Client: The target is a GNAT family N-acetyltransferase from Gammaproteobacteria.

Target sequence: MKPDLHGSRIVLRSIQTDDSDDLFEIYGDIQTMEFASDPAFTSKDMIVQMLESVVQLEKSGESLEWAVMEKVTNKVIGTCGLHSFSDKGNSCEVGCLLNSSYWRQGYMSEALSLLFYHASSLGVKELYADIDEGNFRSQALFNKLDFKAKNGQFQRLL

Starting minibinder sequence: SRAEEPELFFIKRESYRLIARAERHGVDDELRAKLEKILSKAQNHPFREDPELQELIRKIEAHLA

Co-folded model of the target and the binder:
Amino acid sequence: MKPDLHGSRIVLRSIQTDDSDDLFEIYGDIQTMEFASDPAFTSKDMIVQMLESVVQLEKSGESLEWAVMEKVTNKVIGTCGLHSFSDKGNSCEVGCLLNSSYWRQGYMSEALSLLFYHASSLGVKELYADIDEGNFRSQALFNKLDFKAKNGQFQRLL
Amino acid sequence: SRAEEPELFFIKRESYRLIARAERHGVDDELRAKLEKILSKAQNHPFREDPELQELIRKIEAHLA
């Protein structure tokens, strides 16, 4: 189940085809993608393919992905999601990405707090995040969100 | 689009993620199983000749060796 999640400045909602320009600003930017595992996107066609994959993975129950939308502008400024659910469904991974122009303003902290509350309602008991050792911004963010580093992953009990 | 194109996109993204995890932490039994699963999907995909996918396959095989 994937409802819209309403925060003070943002809404987490389903990604839509009309989000393509905003998403390409994120996924097509080398700075934003510096610590992502996959390379920055080189065309908007890759955004279309990503949206189709998101729909398929949601149908199969393998992942849930939200757009992070700023309320004042209706601009999509990021994405976040729950992936790689355990067989019991009691643990999963968290992924997130934020437009570099919106870093260090508390947007992703607000988004992830909404997401984690929802994950708890789904029966998730443990969250994992795989954060690059050099990615100090994400490490600081996840530390503030009560994750603890363990074996190179960040972990939190819900 | 056909289901094959979204599946190809998924295979590429998952391959990048698992390779990065292998490079950071080495390959444990859980990661090995995931790498083997995605490798099988990649090698049997109709678009397996894609140059980017072939490079990902090579890297996965190196980690499984």

Consultant: All structures and binding effects discussed here are computational predictions, not measurements.

Client: What does Y16W/H25N do to the starting binder?

Consultant: This variant is expected to be a weaker binder. On the binder's first helix, Tyr16 lies against the target loop of Ser37, Asp38 and Pro39, while His25 hydrogen-bonds to target Asp130 and touches Gly152. The variant cannot be placed reliably on the target. Tryptophan may be too bulky, or asparagine too short, but their effects cannot be separated. The starting design remains the parent sequence, the one to which mutations are added.

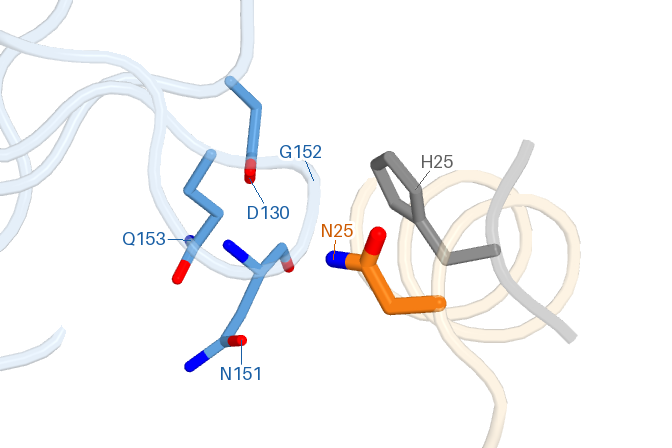
H25N near target Asp130 and Gly152, with the old side chain gray, the new one orange and target residues blue. The close-ups each come from a single predicted structure, whose polar contacts are dashed; the description keeps to bonds found in a majority of the models.

Client: How does F9Q fare?

Consultant: It underperforms in silico. Binder Phe9 nestles against target Phe41, Gln49 and Met50, a largely nonpolar patch. With glutamine, no dependable binding arrangement emerges. A polar amide is probably a poor substitute for an aromatic ring among these neighbors.

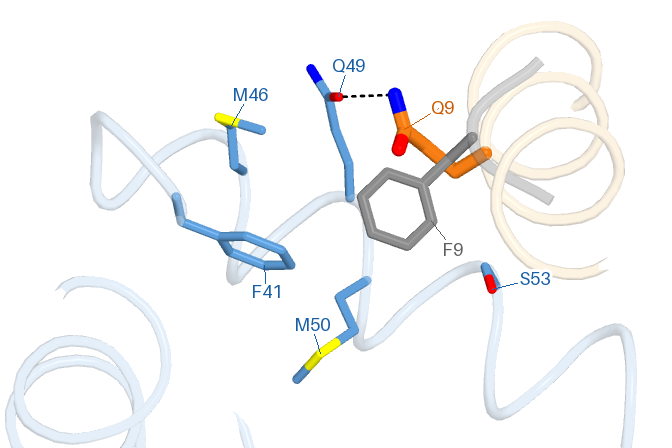
F9Q beside target Phe41, Gln49 and Met50.

Client: What about R17F/A20K?

Consultant: Predicted binding is about the same. Binder Arg17 has a hydrogen bond to target Ser84 and a salt bridge to Glu93, which phenylalanine trades for packing against His83. Binder Ala20 only grazes target Ser37, whereas lysine packs against it, hydrogen-bonds to the Phe35 backbone and pairs with Asp132. Binder Arg13 also settles against target Asp38. Gains may be offsetting losses, and neither mutation is kept.

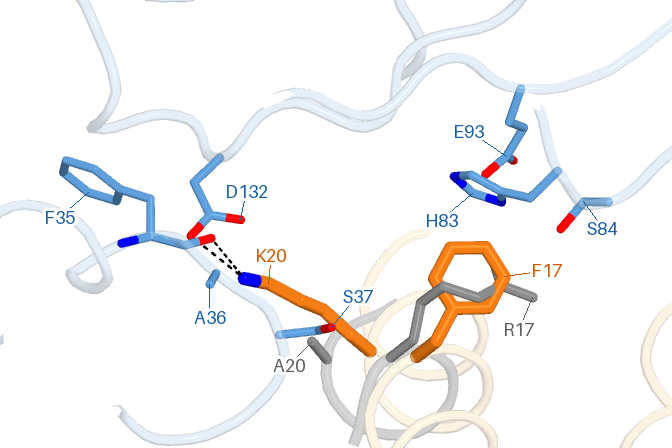
R17F/A20K with target Phe35, Ser37, His83, Glu93 and Asp132.

Client: And R17H/E52V?

Consultant: The predicted effect is roughly neutral, so the parent sequence stays. His17 hydrogen-bonds to target Glu93 and makes a backbone hydrogen bond with Ser37, perhaps making up for arginine's contacts. The binder's own Glu52, on its third helix, only brushes target Pro39, and valine there has no lasting contact.

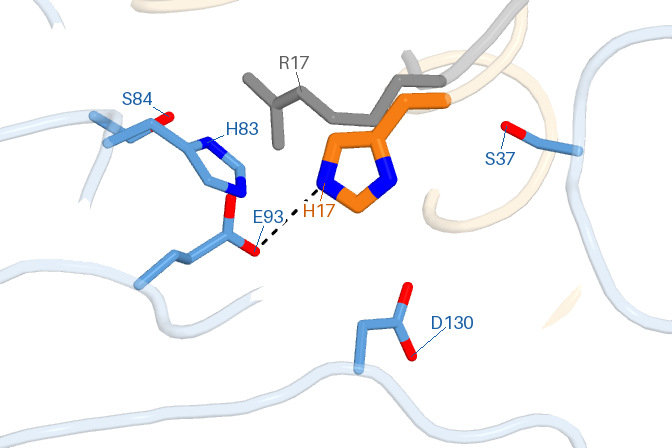
R17H among target Ser37, Ser84 and Glu93.

Client: What happens with P6L?

Consultant: It outperforms the parent sequence in silico. Binder Pro6 rests on target Glu52, and leucine extends that packing to Gln49. It probably covers more of the target helix, and may also suit the binder's helix better than proline does. Elsewhere, binder Arg2 gains a salt bridge to target Asp45 and binder Arg13 packs against target Asp38, although binder Arg17 loses its hydrogen bond to target Ser84. P6L is carried forward.

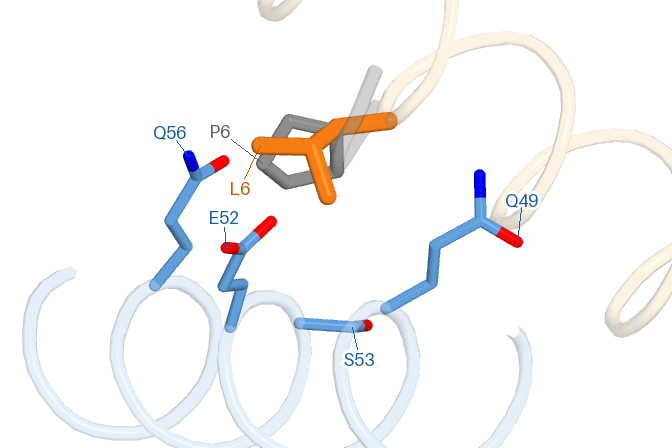
P6L facing target Gln49 and Glu52.

Client: What does R17K do on that background?

Consultant: Little changes in silico. In this parent sequence, Arg17 only skims target Ser37, Ser84 and Glu93. Lysine forms a hydrogen bond to Ser84 and a salt bridge to Glu93, and the contacts do not explain why these bring no benefit. Arginine stays.

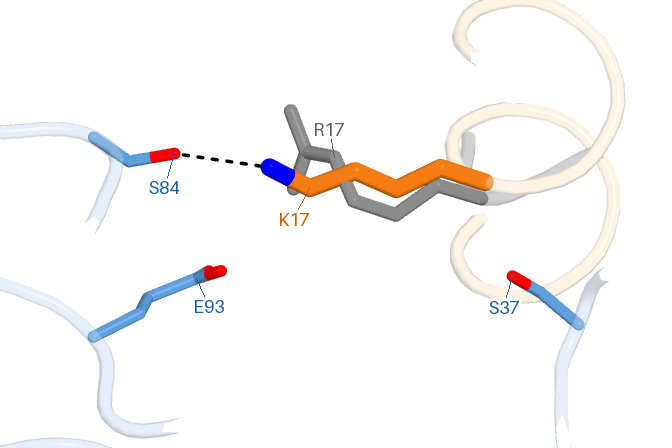
R17K near target Ser37, Ser84 and Glu93.

Client: How about R13P?

Consultant: The predicted effect is strongly negative. Binder Arg13 both packs against target Asp38 and forms a salt bridge with it, while the proline variant has no trustworthy placement. Proline removes the charge and lacks the backbone amide hydrogen needed within a helix, so it may also distort the helix that carries the interface.

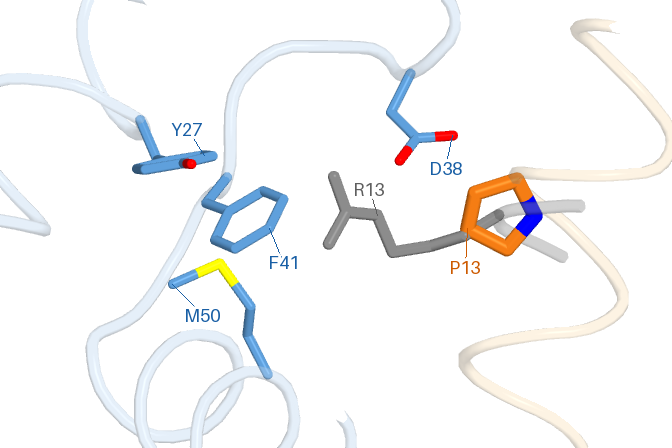
R13P with target Tyr27, Asp38 and Phe41.

Client: What is the result for R21K?

Consultant: This variant is expected to be a stronger binder. Arg21 forms a salt bridge with target Glu93, whereas lysine pairs with both Glu93 and Asp130. The charge is unchanged, so the likely advantage is geometric: lysine's compact ammonium group may fit better between these acidic strand residues. R21K joins P6L in the parent sequence.

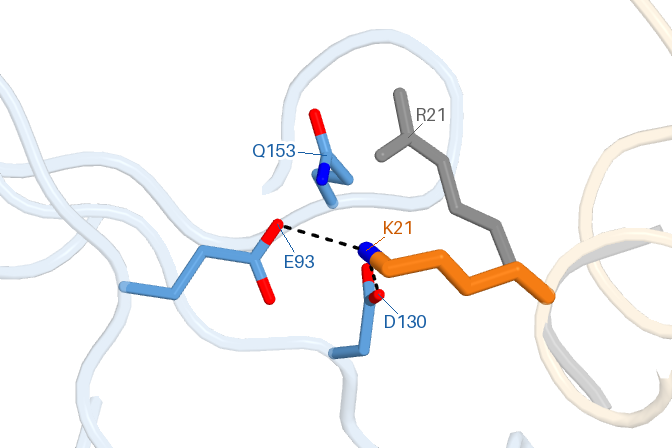
R21K beside target Glu93 and Asp130.

Client: How does R17T compare?

Consultant: It underperforms in silico. Arg17 lightly touches target Ser37, Ser84 and Glu93, and threonine keeps only the faint contact with Ser37. Binder Arg24 even gains a salt bridge to target Asp130, so the contacts explain the result poorly. Threonine's short, beta-branched side chain may be unfavorable in this helix.

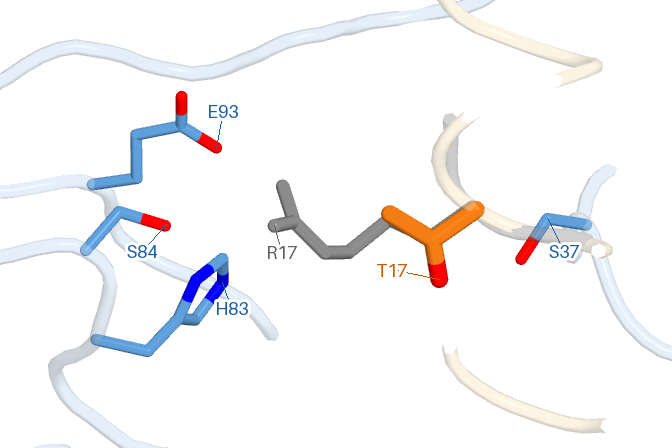
R17T near target Ser37, Ser84 and Glu93.

Client: And L6I/R17E?

Consultant: Together they are expected to give a weaker binder. Leu6 lies across target Gln49, Glu52 and Ser53, but isoleucine reaches only Glu52, and binder Phe9 loses contact with target Ser53. Meanwhile, binder Glu17 puts a negative charge close to target Glu93. Reduced packing, repulsion or both could be responsible.

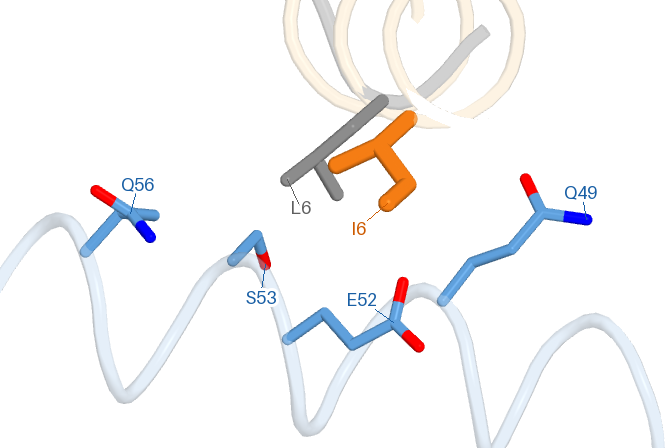
L6I against target Gln49, Glu52 and Ser53.

Client: What does F9M/R24K do?

Consultant: It underperforms by a wide margin in silico. Phe9 here contacts target Phe41, Met46, Gln49, Met50 and Ser53, and methionine gives up Met46 and Ser53. Binder Arg24 packs against target Asp132 and forms a salt bridge with it, while lysine hardly reaches Asp130 or Asp132. The ring's breadth and arginine's reach may both matter, but this pair cannot show which matters more.

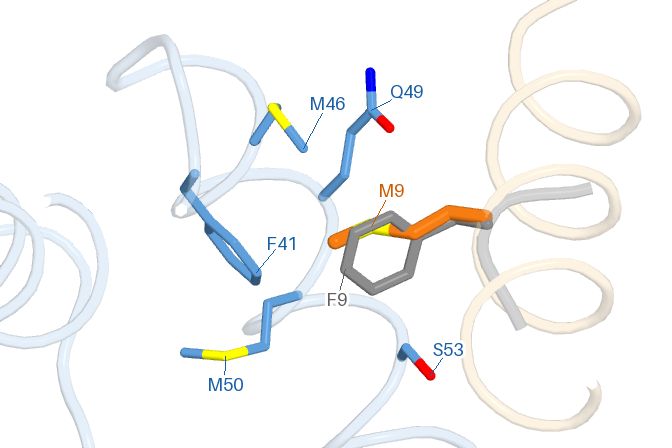
F9M among target Phe41, Met46, Gln49, Met50 and Ser53.

Client: What about F9E?

Consultant: A much weaker binder is expected. The phenylalanine that fills the patch around target Phe41, Met46 and Met50 is gone, and the bound arrangement becomes uncertain. Burying a carboxylate there would probably be costly, which agrees with F9Q in suggesting that this site disfavors polar side chains.

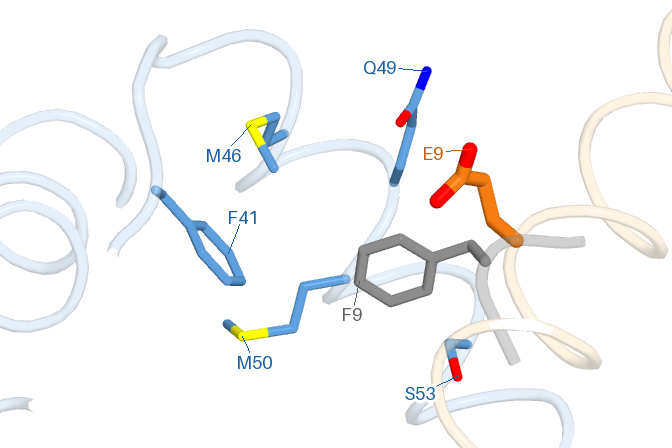
F9E beside target Phe41, Met46 and Met50.

Client: How does R13E fare?

Consultant: Its predicted effect is negative. Binder Glu13 packs against target Asp38, but arginine's salt bridge gives way to like charges side by side. Glutamate is generally comfortable in a helix, so the charge reversal is the likely cause.

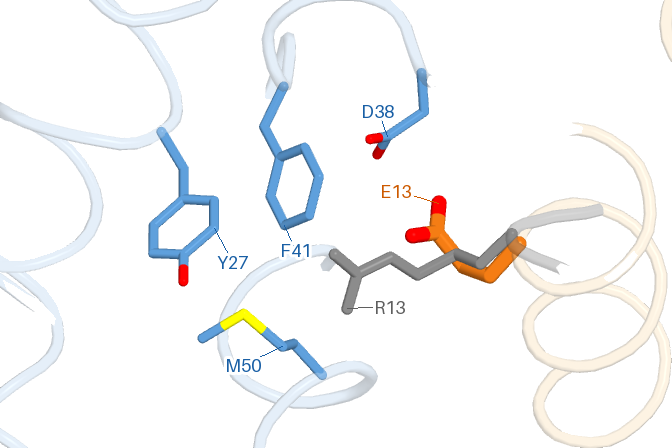
R13E next to target Asp38.

Client: What happens with R2L/E5K?

Consultant: The variant underperforms badly in silico. Binder Arg2 forms salt bridges with target Asp45 and Glu52, while binder Glu5 just brushes target Gln49. Neither replacement holds a consistent contact, and binder Phe9 loses its packing against target Ser53. The missing salt bridges are a plausible cause, though neither mutation is seen alone.

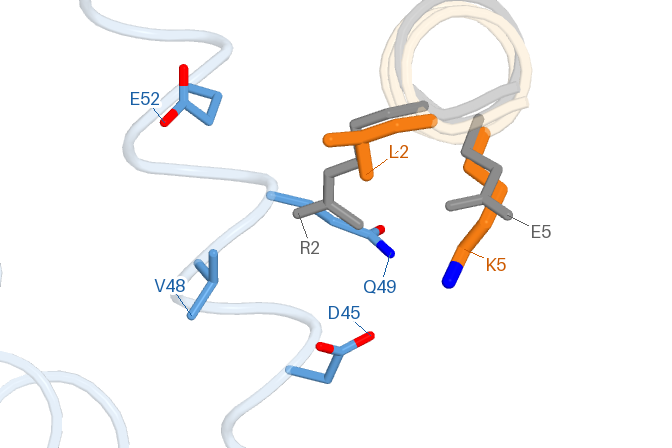
R2L/E5K with target Asp45, Gln49 and Glu52.

Client: And Y16Q?

Consultant: The predicted effect is large and negative. Tyr16 covers target Ser37, Asp38 and Pro39, and with glutamine the binder finds no well-defined position. An aromatic ring offers a flat face to loop backbone and proline, which a flexible amide probably cannot match. The earlier tryptophan variant gives no support for a larger ring, although it also carries H25N.

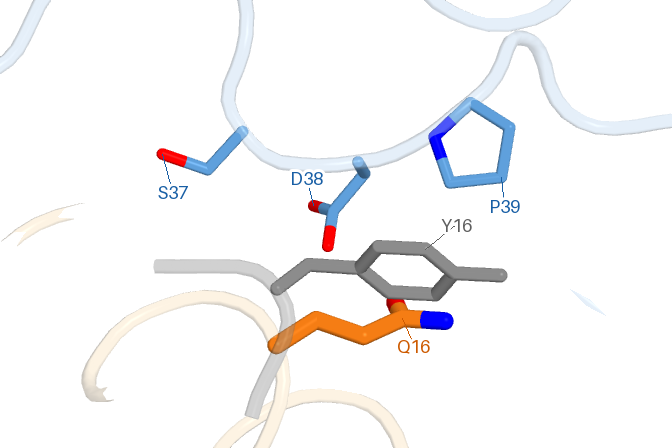
Y16Q over target Ser37, Asp38 and Pro39.

Client: How does L6M compare?

Consultant: It comes out about level with the parent sequence in silico. Like leucine, methionine lies across target Gln49, Glu52 and Ser53, suggesting that either nonpolar chain can span this surface. Binder Phe9 loses contact with target Phe41 and Met46, without an evident net cost. Leucine is retained.

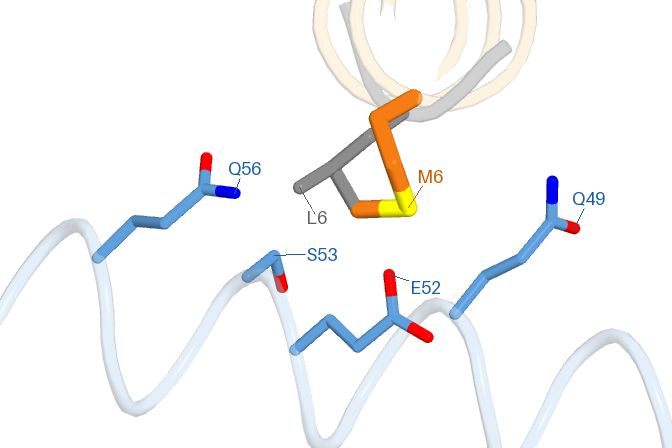
L6M against target Gln49, Glu52 and Ser53.

Client: What does F10M/H25R do?

Consultant: The predicted effect is positive, and both mutations are kept. Binder Phe10 rests against target Leu57, while the more flexible methionine runs along Ser53, Gln56 and Leu57. Binder His25 hydrogen-bonds to target Asp130 and the Gly152 backbone. Arginine replaces those bonds with a salt bridge to Asp130 and extends the packing from Gly152 to Gln153.

Binder Glu5 also gains a backbone hydrogen bond with target Gln49, and binder Arg24 packs against target Asp130, though binder Phe9 leaves target Ser53. Broader packing and added charge pairing may both contribute, so neither mutation can take the credit alone.

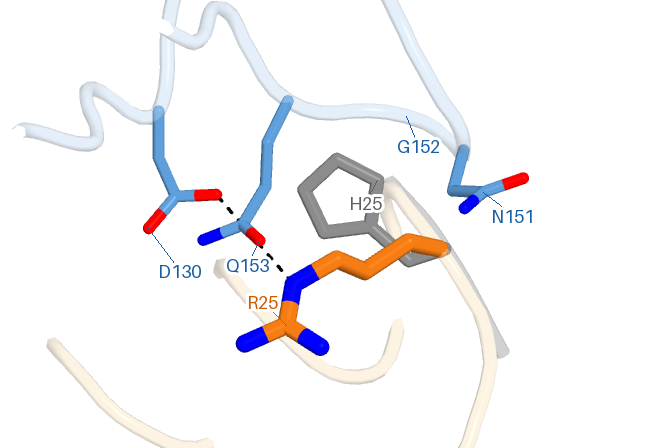
H25R with target Asp130, Gly152 and Gln153.

Client: Which design ranks highest overall?

Consultant: The one carrying P6L/F10M/R21K/H25R. It is expected to be a much stronger binder than the starting design, and its interface is predicted with confidence.

Final sequence: SRAEELELFMIKRESYRLIAKAERRGVDDELRAKLEKILSKAQNHPFREDPELQELIRKIEAHLA

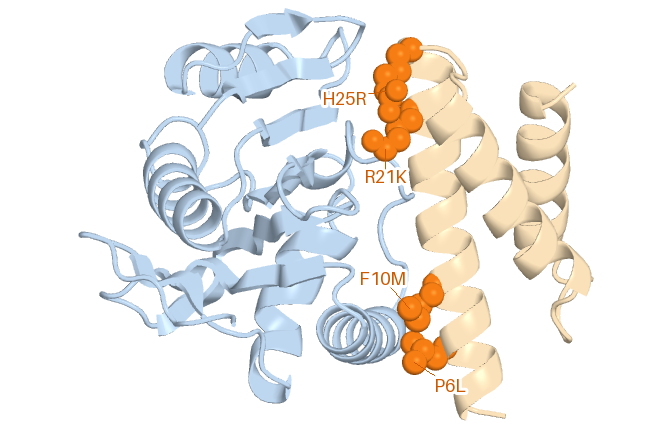
The whole final complex, with the target pale blue, the binder pale orange and the side chains that differ from the start as orange spheres.

Client: So what does this target want from a binder?

Consultant: The predictions favor a single binder helix that combines nonpolar packing with well-placed positive charges. For packing, they favor leucine or methionine at binder position 6 along target Gln49, Glu52 and Ser53. Binder Phe9 suits the patch around target Phe41, Met46 and Met50, and binder Tyr16 suits the target loop from Ser37 to Pro39. Binder Met10 adds coverage near target Leu57, though its support comes only in combination with Arg25.

For charge, they favor binder Arg13 opposite target Asp38, and binder Lys21 between target Glu93 and Asp130. Binder Arg24 and Arg25 pair with target Asp132 and Asp130, respectively, and binder Arg2 and Glu5 seem worth keeping, all on the evidence of paired mutations. Binder position 17 is more tolerant, with arginine and lysine about equal, so an extra modelled contact need not mean a gain.

The predictions argue against polar replacements for binder Phe9, glutamine at 16, proline at 13 and threonine at 17. They also disfavor acidic side chains facing the target's carboxylates, clearly at binder position 13 and possibly at 17.